# Designing a minibinder for a LuxR-related regulator

The target was a LuxR C-terminal-related transcriptional regulator from Nocardioides.

Target sequence: MPASRRLTRITIVEDHTLFAEALDVALTLQGYDVHRPAPSEHARPSHERLLAEILRSRPRILLLDLHLGHGLHGVPLIRPCSEAGVAVVVVTGSLNPGGWGECLLHGALTVLPKSTPLNSILATIRRIREGRTVLPREERARLVDEFRTQQQQQAESRARLASLTAREREILAQMMEGRQVRQIAQDFVVSEATVRTQVKSILAKLGVSSQLAAVGMALRTRTPDADTHYSREG

Starting binder sequence: SSDDDEEEFFELAMKVESSSDEEEKIDLLRRLKKVVKSALARLDDDDDDDEEDFSILVKTALKLLAKFFYNSSRSS

Modelled complex:
């Protein structure tokens, strides 16, 4: 059978070199034709350059990590590769619960944590080569719905935070630094009663019942998140 | 020959497992890939004895790589 065999081409995009080398050897042992994009020392890395390099290797299967170094993220590569007919498998250690759904929505066949046993990764790739399903339809739908719900909740939180006045945003920033009402009142040269009224207004506008909940919402909304909208602004 | 490839393969795989230097492990894995490709090329010559020995070697190598793979994914 080897003489008539056309090797399945797999491209690995992973910046953790040791992990990538070990995966490369394992897949080579299984008889795959494994390629890894070589970074150019003379050209700045960009999503456009990396995408072109991936497609130039003409893979049937792409093993893609989401954190690629140099400010690059893997999510923007998923849809273009999937639309080009590449079977995209995300292998990564950096997803929150909603991030799996985002990958699937963009066309990934499945998402595997880097903690996935090697034999399970190899079995998944074999199923893809054989044209078999690797993620049940119902589970795929559930994960995508979970992502959409998360995005709706995040949009609501952003809108509520945007409804704060400039003074309310300043007070919330002080709360996020752990400052007490007395300290805030001193800094803004107002009464403590005035600050408490502003805090009550903040809680009402954010739809939360405690200062801790308000700070939590603000931190989650302002902190960069690996599963957000990378395809437009970065 | 297949005996030479098996010995080199096994020696490299054991060195990968025992090494504490990440740059050394990377170099060893690249050399291991070359040995694997050479061994696979010989299977295309329809040598049945080599195919069974290679299957045993593959299983052994995958066990070593699985342990190594697990350790490398646990850094976070």
């Amino acid at each position: 059978m080897p003489a008539s065999r056309r090797l399945t081409r797999i491209t690995i995009v992973e910046d953790h070199t040791l992990f990538a080398e070990a995966l490369d050897v394992a897949l080579t042992l299984q008889g795959y034709d494994v390629h890894r994009p070589a970074p150019s020392e003379h050209a700045r890395p960009s999503h456009e350059r990396l995408l072109a390099e991936i497609l130039r290797s003409r893979p049937r299967i792409l093993l893609l990590d989401l954190h690629l170094g140099h400010g690059l993220h893997g999510v923007p590569l998923i849809r273009p590769c999937s639309e080009a007919g590449v079977a995209v498998v995300v292998v990564t250690g950096s997803l929150n619960p909603g991030g799996w759904g985002e990958c699937l929505l963009h066309g990934a066949l499945t998402v595997l944590p880097k903690s996935t046993p090697l034999n399970s990764i190899l079995a998944t790739i074999r199923r893809i080569r054989e044209g078999r399903t690797v993620l049940p339809r119902e589970e795929r739908a559930r994960l995508v719905d979970e992502f959409r719900t998360q995005q709706q909740q995040q949009a609501e939180s952003r809108a509520r935070l945007a409804s704060l006045t400039a003074r309310e945003r300043e007070i919330l920033a002080q709360m996020m630094e752990g400052r007490q009402v007395r300290q805030i009142a001193q800094d803004f040269v107002v009464s403590e009663a005035t600050v408490r009224t502003q805090v009550k207004s903040i809680l009402a506008k954010l739809g939360v019942s405690s200062q801790l909940a308000a700070v939590g919402m603000a931190l989650r909304t302002r902190t960069p998140d690996a599963d957000t909208h990378y395809s437009r602004e970065g | 020959s297949s005996d030479d490839d098996e010995e080199e393969f096994f020696e490299l795989a054991m060195k990968v497992e025992s090494s504490s230097d990440e740059e050394e492990k990377i170099d060893l894995l690249r050399r291991l890939k070359k040995v694997v490709k050479s061994a696979l090329a010989r299977l295309d010559d329809d040598d049945d004895d080599d195919e069974e020995d290679f299957s045993i070697l593959v299983k052994t190598a995958l066990k070593l790589l699985a342990k190594f793979f697990y350790n490398s994914s646990r850094s976070s």

All structures and changes in binding described here were predicted by computation, not observed in experiments.

## The faces of binder helices 2 and 3

The first round changed D to R at position 27, in binder helix 2, where the aspartate had no consistent contact with the target. When binding was assessed, the variant was predicted to bind about as strongly as the starting design, which remained the current lead. The arginine found no regular partner either, so the charge reversal probably happened too far from the target to matter.

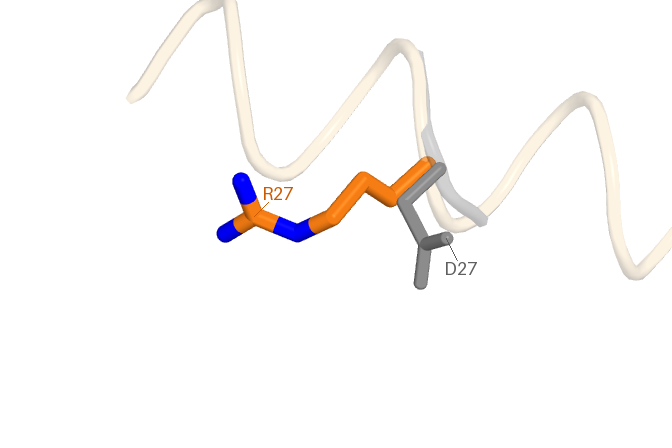
D to R at position 27, with the old side chain in gray and the new one in orange; target residues, blue in these close-ups, were too distant to be drawn here. The close-ups each come from a single predicted structure, whose polar contacts are dashed; the text counts only contacts that most of the models share.

Round 2 combined L to H at position 29, L to W at position 62 and L to F at position 65. In helix 2, binder L29 had rested against target E21, A22 and V25. In helix 3, L62 had touched target L29, and L65 had touched target V25 and A26. The variant's predicted affinity decreased sharply, and the mutations were dropped. The model could not place this binder on the target with confidence. Three rings may have been hard to fit where leucines had been, but this round could not assign blame to any one of them.

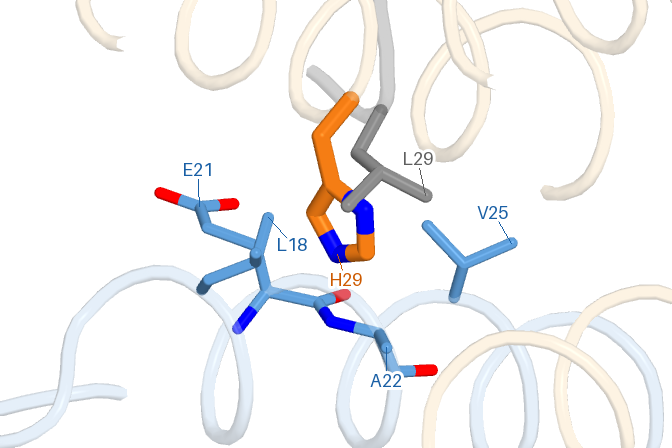
L to H at position 29, with the variant laid onto the earlier design's pose, beside target L18, E21, A22 and V25.

Round 3 changed F to V at position 69, in helix 3, where the ring had reached target F19, L23, L118 and I121. The prediction flagged this as probably making little difference to affinity, and the current lead kept F69. Valine retained target F19 and picked up A22, but no longer reached the other residues. A large aromatic group was apparently not essential to this hydrophobic patch.

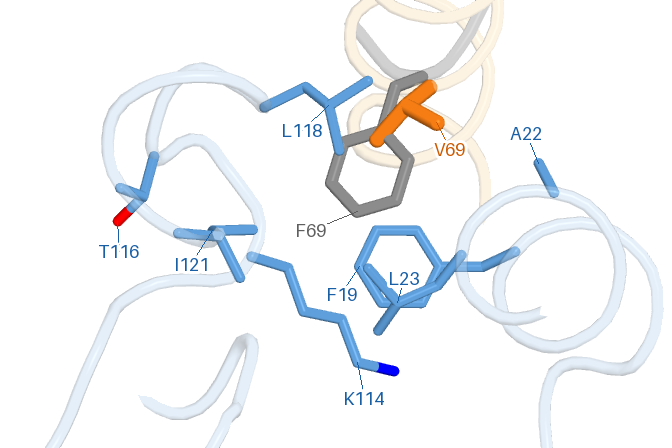
F to V at position 69, among target F19, A22, L23, L118 and I121.

Round 4 brought together E to G at position 22, K to Y at position 25 and L to F at position 65. Binder E22 and K25, both in helix 2, had leaned on target L18, while L65 had met target V25 and A26. Predicted affinity was greatly diminished versus the current lead, and none of the mutations was kept. No reliable binding arrangement emerged. Glycine can loosen a helix, and either new ring might have crowded the interface. Phenylalanine at position 65 was shared with round 2, which made it suspect, but it was never tested alone.

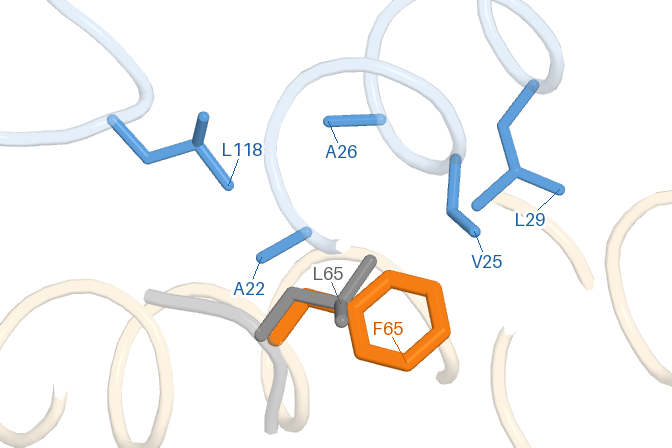
L to F at position 65, near target A22, V25, A26, L29 and L118.

## Along binder helix 2

Round 5 changed L to Q at position 40, where the leucine had only grazed target T28. This variant was predicted to bind more strongly than the current lead and took its place. The glutamine formed a hydrogen bond to the backbone of target T28. An amide can pair with backbone polar groups as a leucine cannot, so the likely benefit was the exchange of a marginal nonpolar contact for a directional one.

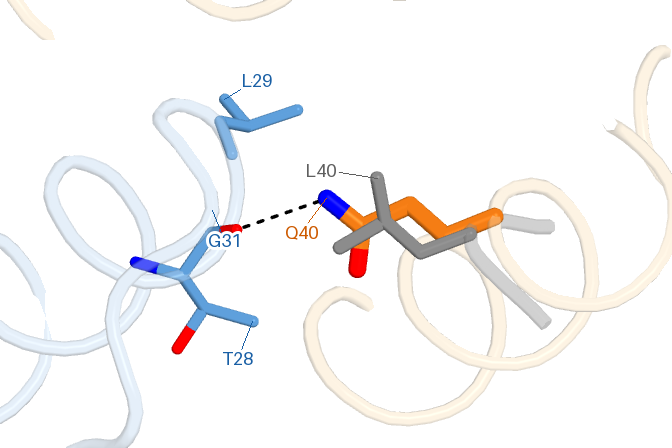
L to Q at position 40, beside target T28, L29 and G31.

Round 6 changed R to I at position 30. The arginine had lain against target E21 and formed a salt bridge with it, while also sitting near the like charge of target R36. Predicted affinity was roughly maintained, and R30 stayed. Isoleucine still touched target E21 but had neither charge interaction. Losing an attraction and a repulsion together may have left little net change.

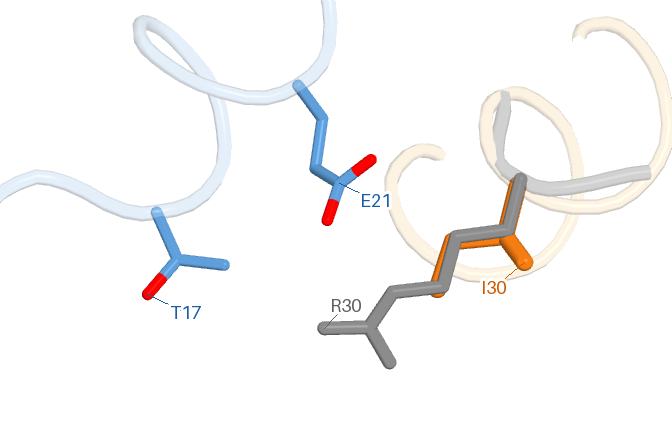
R to I at position 30, next to target T17 and E21.

Round 7 changed E to T at position 22, where the glutamate had rested on target L18. The computed result pointed to little or no effect on affinity, so the current lead was unchanged. Threonine only brushed target L18, and elsewhere binder V58 gained contact with target L29. The long side chain at position 22 seemed to contribute little that could not be replaced.

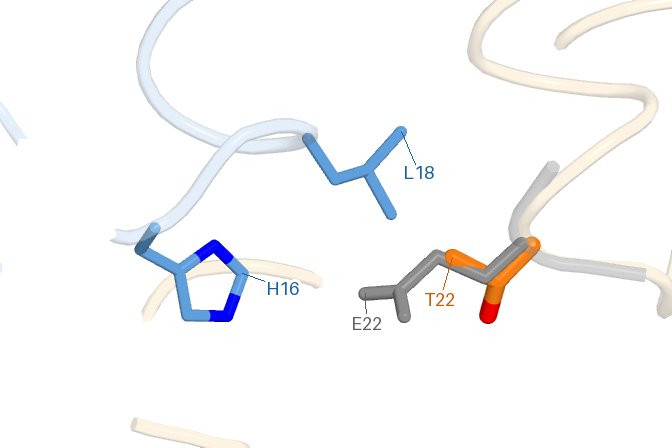
E to T at position 22, near target H16 and L18.

Round 8 tested L to H at position 29 by itself, replacing the binder leucine that lay across target E21, A22 and V25. Predicted affinity fell far below that of the current lead, and the leucine was retained. As in round 2, the model found no convincing placement for the binder, but this time one mutation was enough. The target's alanine and valine offered a nonpolar surface, which probably suited leucine much better than a flat, polar ring with hydrogen-bonding needs of its own.

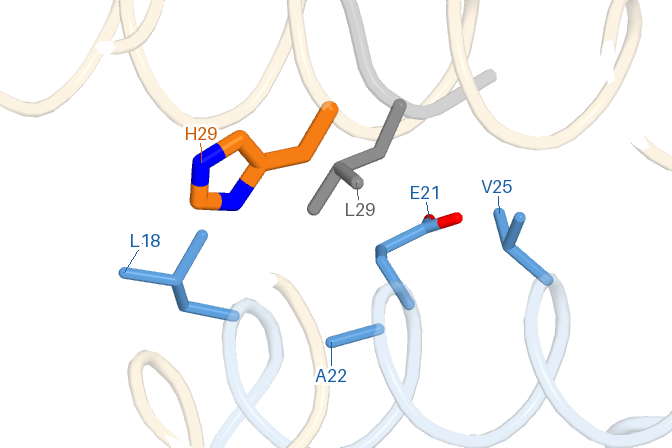
L to H at position 29, with the variant superimposed on the earlier design's pose, facing target L18, E21, A22 and V25.

Round 9 changed E to D at position 22, shortening the acidic side chain that touched target L18. The variant was expected to bind about as strongly as the current lead and was not adopted. Aspartate kept the contact. Elsewhere, binder F9 met target L29, and binder S73 met target F19 and K114. Together with round 7, this suggested that neither length nor charge was critical at position 22.

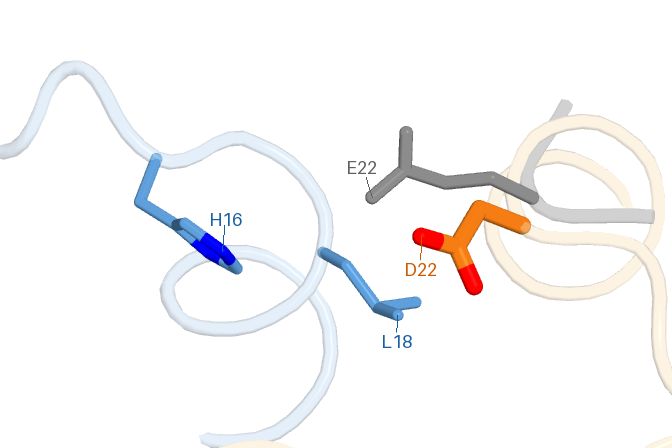
E to D at position 22, alongside target H16 and L18.

Round 10 changed V to T at position 36, where the valine had sat against target T28 and L29. Its modelled affinity stayed about level, and the current lead kept valine. Threonine touched the same residues, while binder F9 gained contact with target L29, and binder L62 with target A26 and L29. Threonine has nearly the shape of valine, with a hydroxyl in place of one methyl group, which may explain why it fitted in this design.

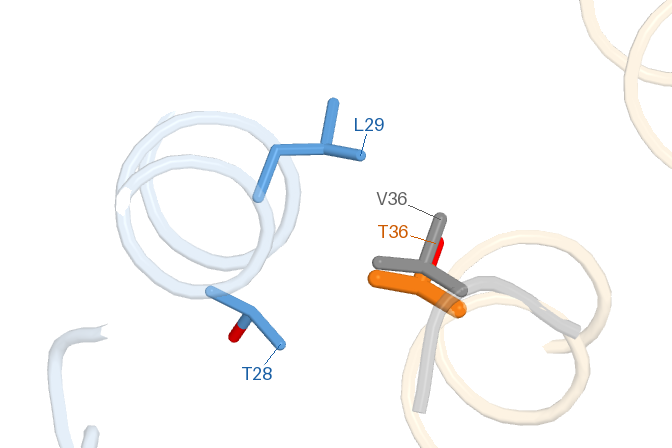
V to T at position 36, against target T28 and L29.

Round 11 changed L to M at position 32. This leucine had touched target V25 in the starting design but had no persistent target contact in the current lead. The prediction indicated a gain in affinity, and M32 was carried forward with Q40. Methionine made only light contact with target V25. Its flexible, unbranched chain may have settled more easily between neighboring side chains, though so faint a contact did not fully explain the gain.

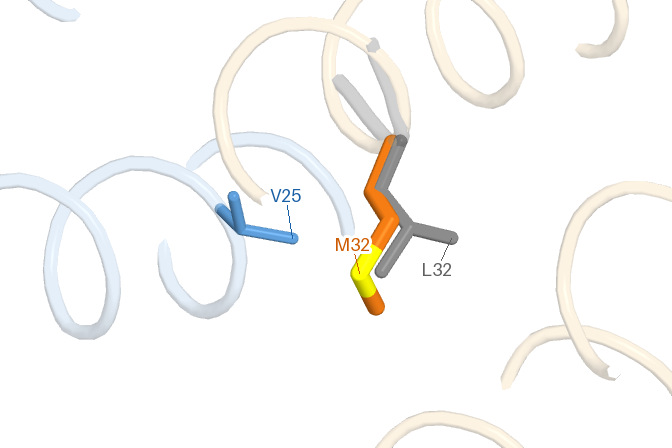
L to M at position 32, near target V25.

Round 12 combined D to P at position 3, V to T at position 36 and K to L at position 37. Binder D3, in helix 1, had no regular target contact; V36 had touched target T28 and L29, and K37 had touched target T28. Predicted affinity was essentially retained, and the set was left behind. Proline stayed clear of the target, and the other new residues kept their predecessors' partners. Leucine may have stood in for the hydrocarbon part of lysine, although opposing effects among the mutations could not be excluded.

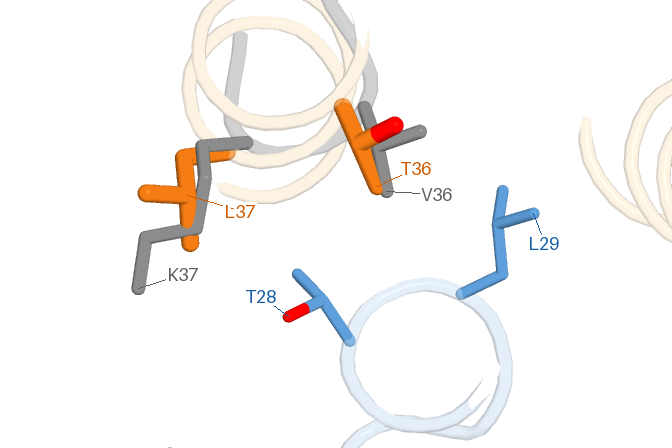
V to T at position 36 and K to L at position 37, beside target T28 and L29.

## The end of helix 3 and the middle of helix 2

Round 13 made three mutations in helix 3: I to A at position 56, S to A at position 72 and S to Q at position 75. Binder I56 and S75 had no lasting target contacts, and S72 had skimmed target L18 and F19. The variant was predicted to bind more strongly and became the current lead, with all three mutations. A56 remained away from the target, A72 lightly touched target H16, L18 and F19, and Q75 just reached target H16. Alanine and glutamine both favor helices more than serine does, so a steadier helix end was one possible cause. No individual mutation could be credited.

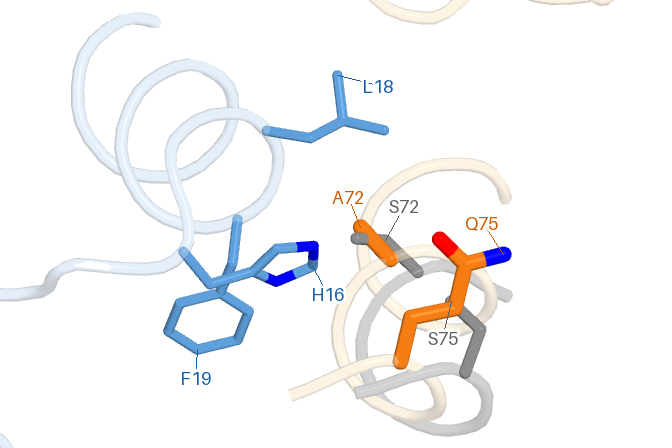
S to A at position 72 and S to Q at position 75, near target H16, L18 and F19.

Round 14 changed M to F at position 32, where the methionine had been in slight contact with target V25. Predicted affinity dropped steeply, and M32 stayed. Yet the ring made fuller contact with target V25, and binder E22 gained a hydrogen bond to target H16. These contacts did not explain the loss. A rigid ring may have disturbed packing that leucine and methionine could accommodate; more contact was evidently no guarantee of a better prediction.

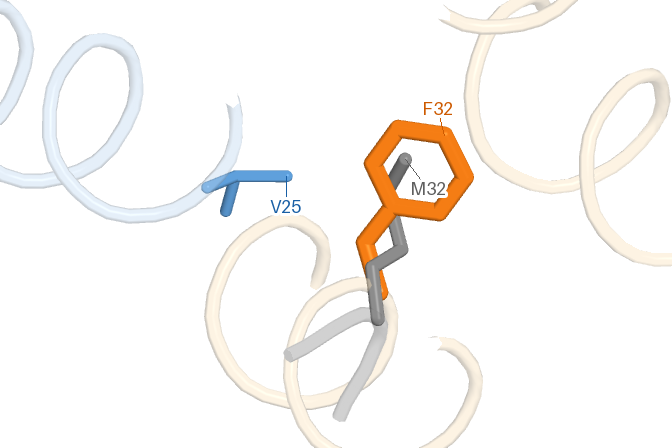
M to F at position 32, next to target V25.

Round 15 repeated F to V at position 69 in the current lead, whose phenylalanine still touched target F19, L23, L118 and I121. This time the model signaled an affinity gain, and V69 was kept. As before, valine lay against target F19 and A22. Binder S73 gained contact with target K114, while binder A61 lost contact with target L29. The smaller residue perhaps let the altered end of helix 3 sit better. Since the same mutation had been neutral in round 3, its benefit appeared to depend on the mutations acquired since.

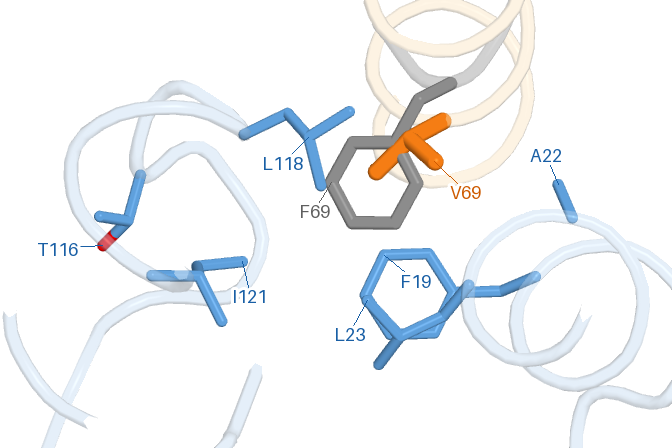
F to V at position 69, surrounded by target F19, A22, L23, L118 and I121.

Round 16 returned to V to T at position 36, with the valine still against target T28 and L29. Predicted affinity was much diminished versus the current lead, and the mutation was rejected. Threonine touched the same residues, so the contacts gave no explanation. A hydroxyl beside the target's leucine might have become more costly in this version of the interface. Any such cost must have depended on context, because threonine had been tolerated in rounds 10 and 12.

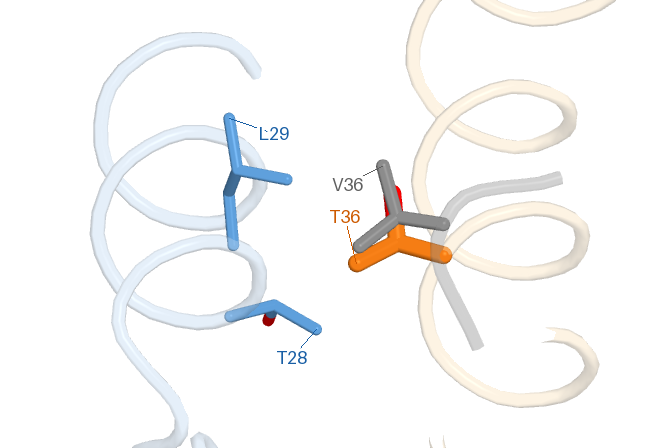
V to T at position 36, facing target T28 and L29.

## The whole interface

The best design overall came from round 15. It carried M32, Q40, A56, V69, A72 and Q75, had a confidently modelled interface, and was predicted to bind far better than the starting design.

Final binder sequence: SSDDDEEEFFELAMKVESSSDEEEKIDLLRRMKKVVKSAQARLDDDDDDDEEDFSALVKTALKLLAKFVYNASRQS

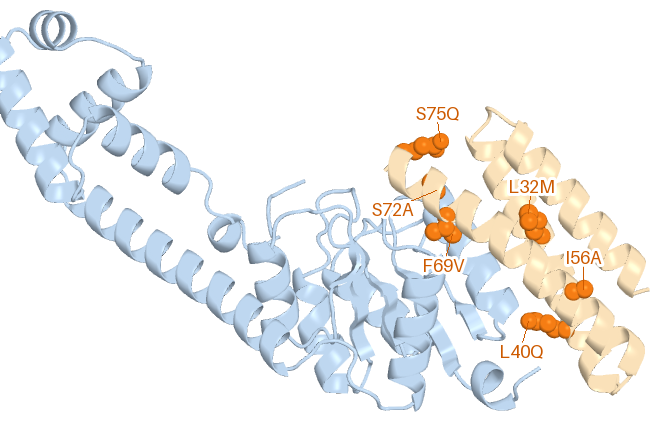
The final complex, with the target in pale blue, the binder in pale orange and the side chains that differed from the start as orange spheres.

The predictions favored a binder that covered the target helix running from T17 to Q30 with mostly aliphatic side chains. Leucine at binder position 29, over target A22 and V25, had the clearest support, and valine was the safer choice at position 36, against target T28 and L29. Binder I26, F54, V58, L62, L65 and A66 extended the nonpolar surface, though none was tested alone. Near target F19, the final design favored compact residues: valine at position 69, with alanine at position 72 arriving as part of a group. At position 32, flexible methionine was preferred, even without a firm target contact in the final model.

Around this core, the predictions favored glutamine at binder position 40, hydrogen-bonded to the backbone of target T28. Salt bridges joined binder R30 to target E21, binder K33 to target D24 and binder D44 to target R6, although the first appeared dispensable and the others were untested. Binder positions 22, 27 and 30 tolerated the single mutations tried. The predictions argued against histidine at position 29, phenylalanine at position 32 and, in the final design, threonine at position 36, and they warranted caution about adding several rings to the interface at once.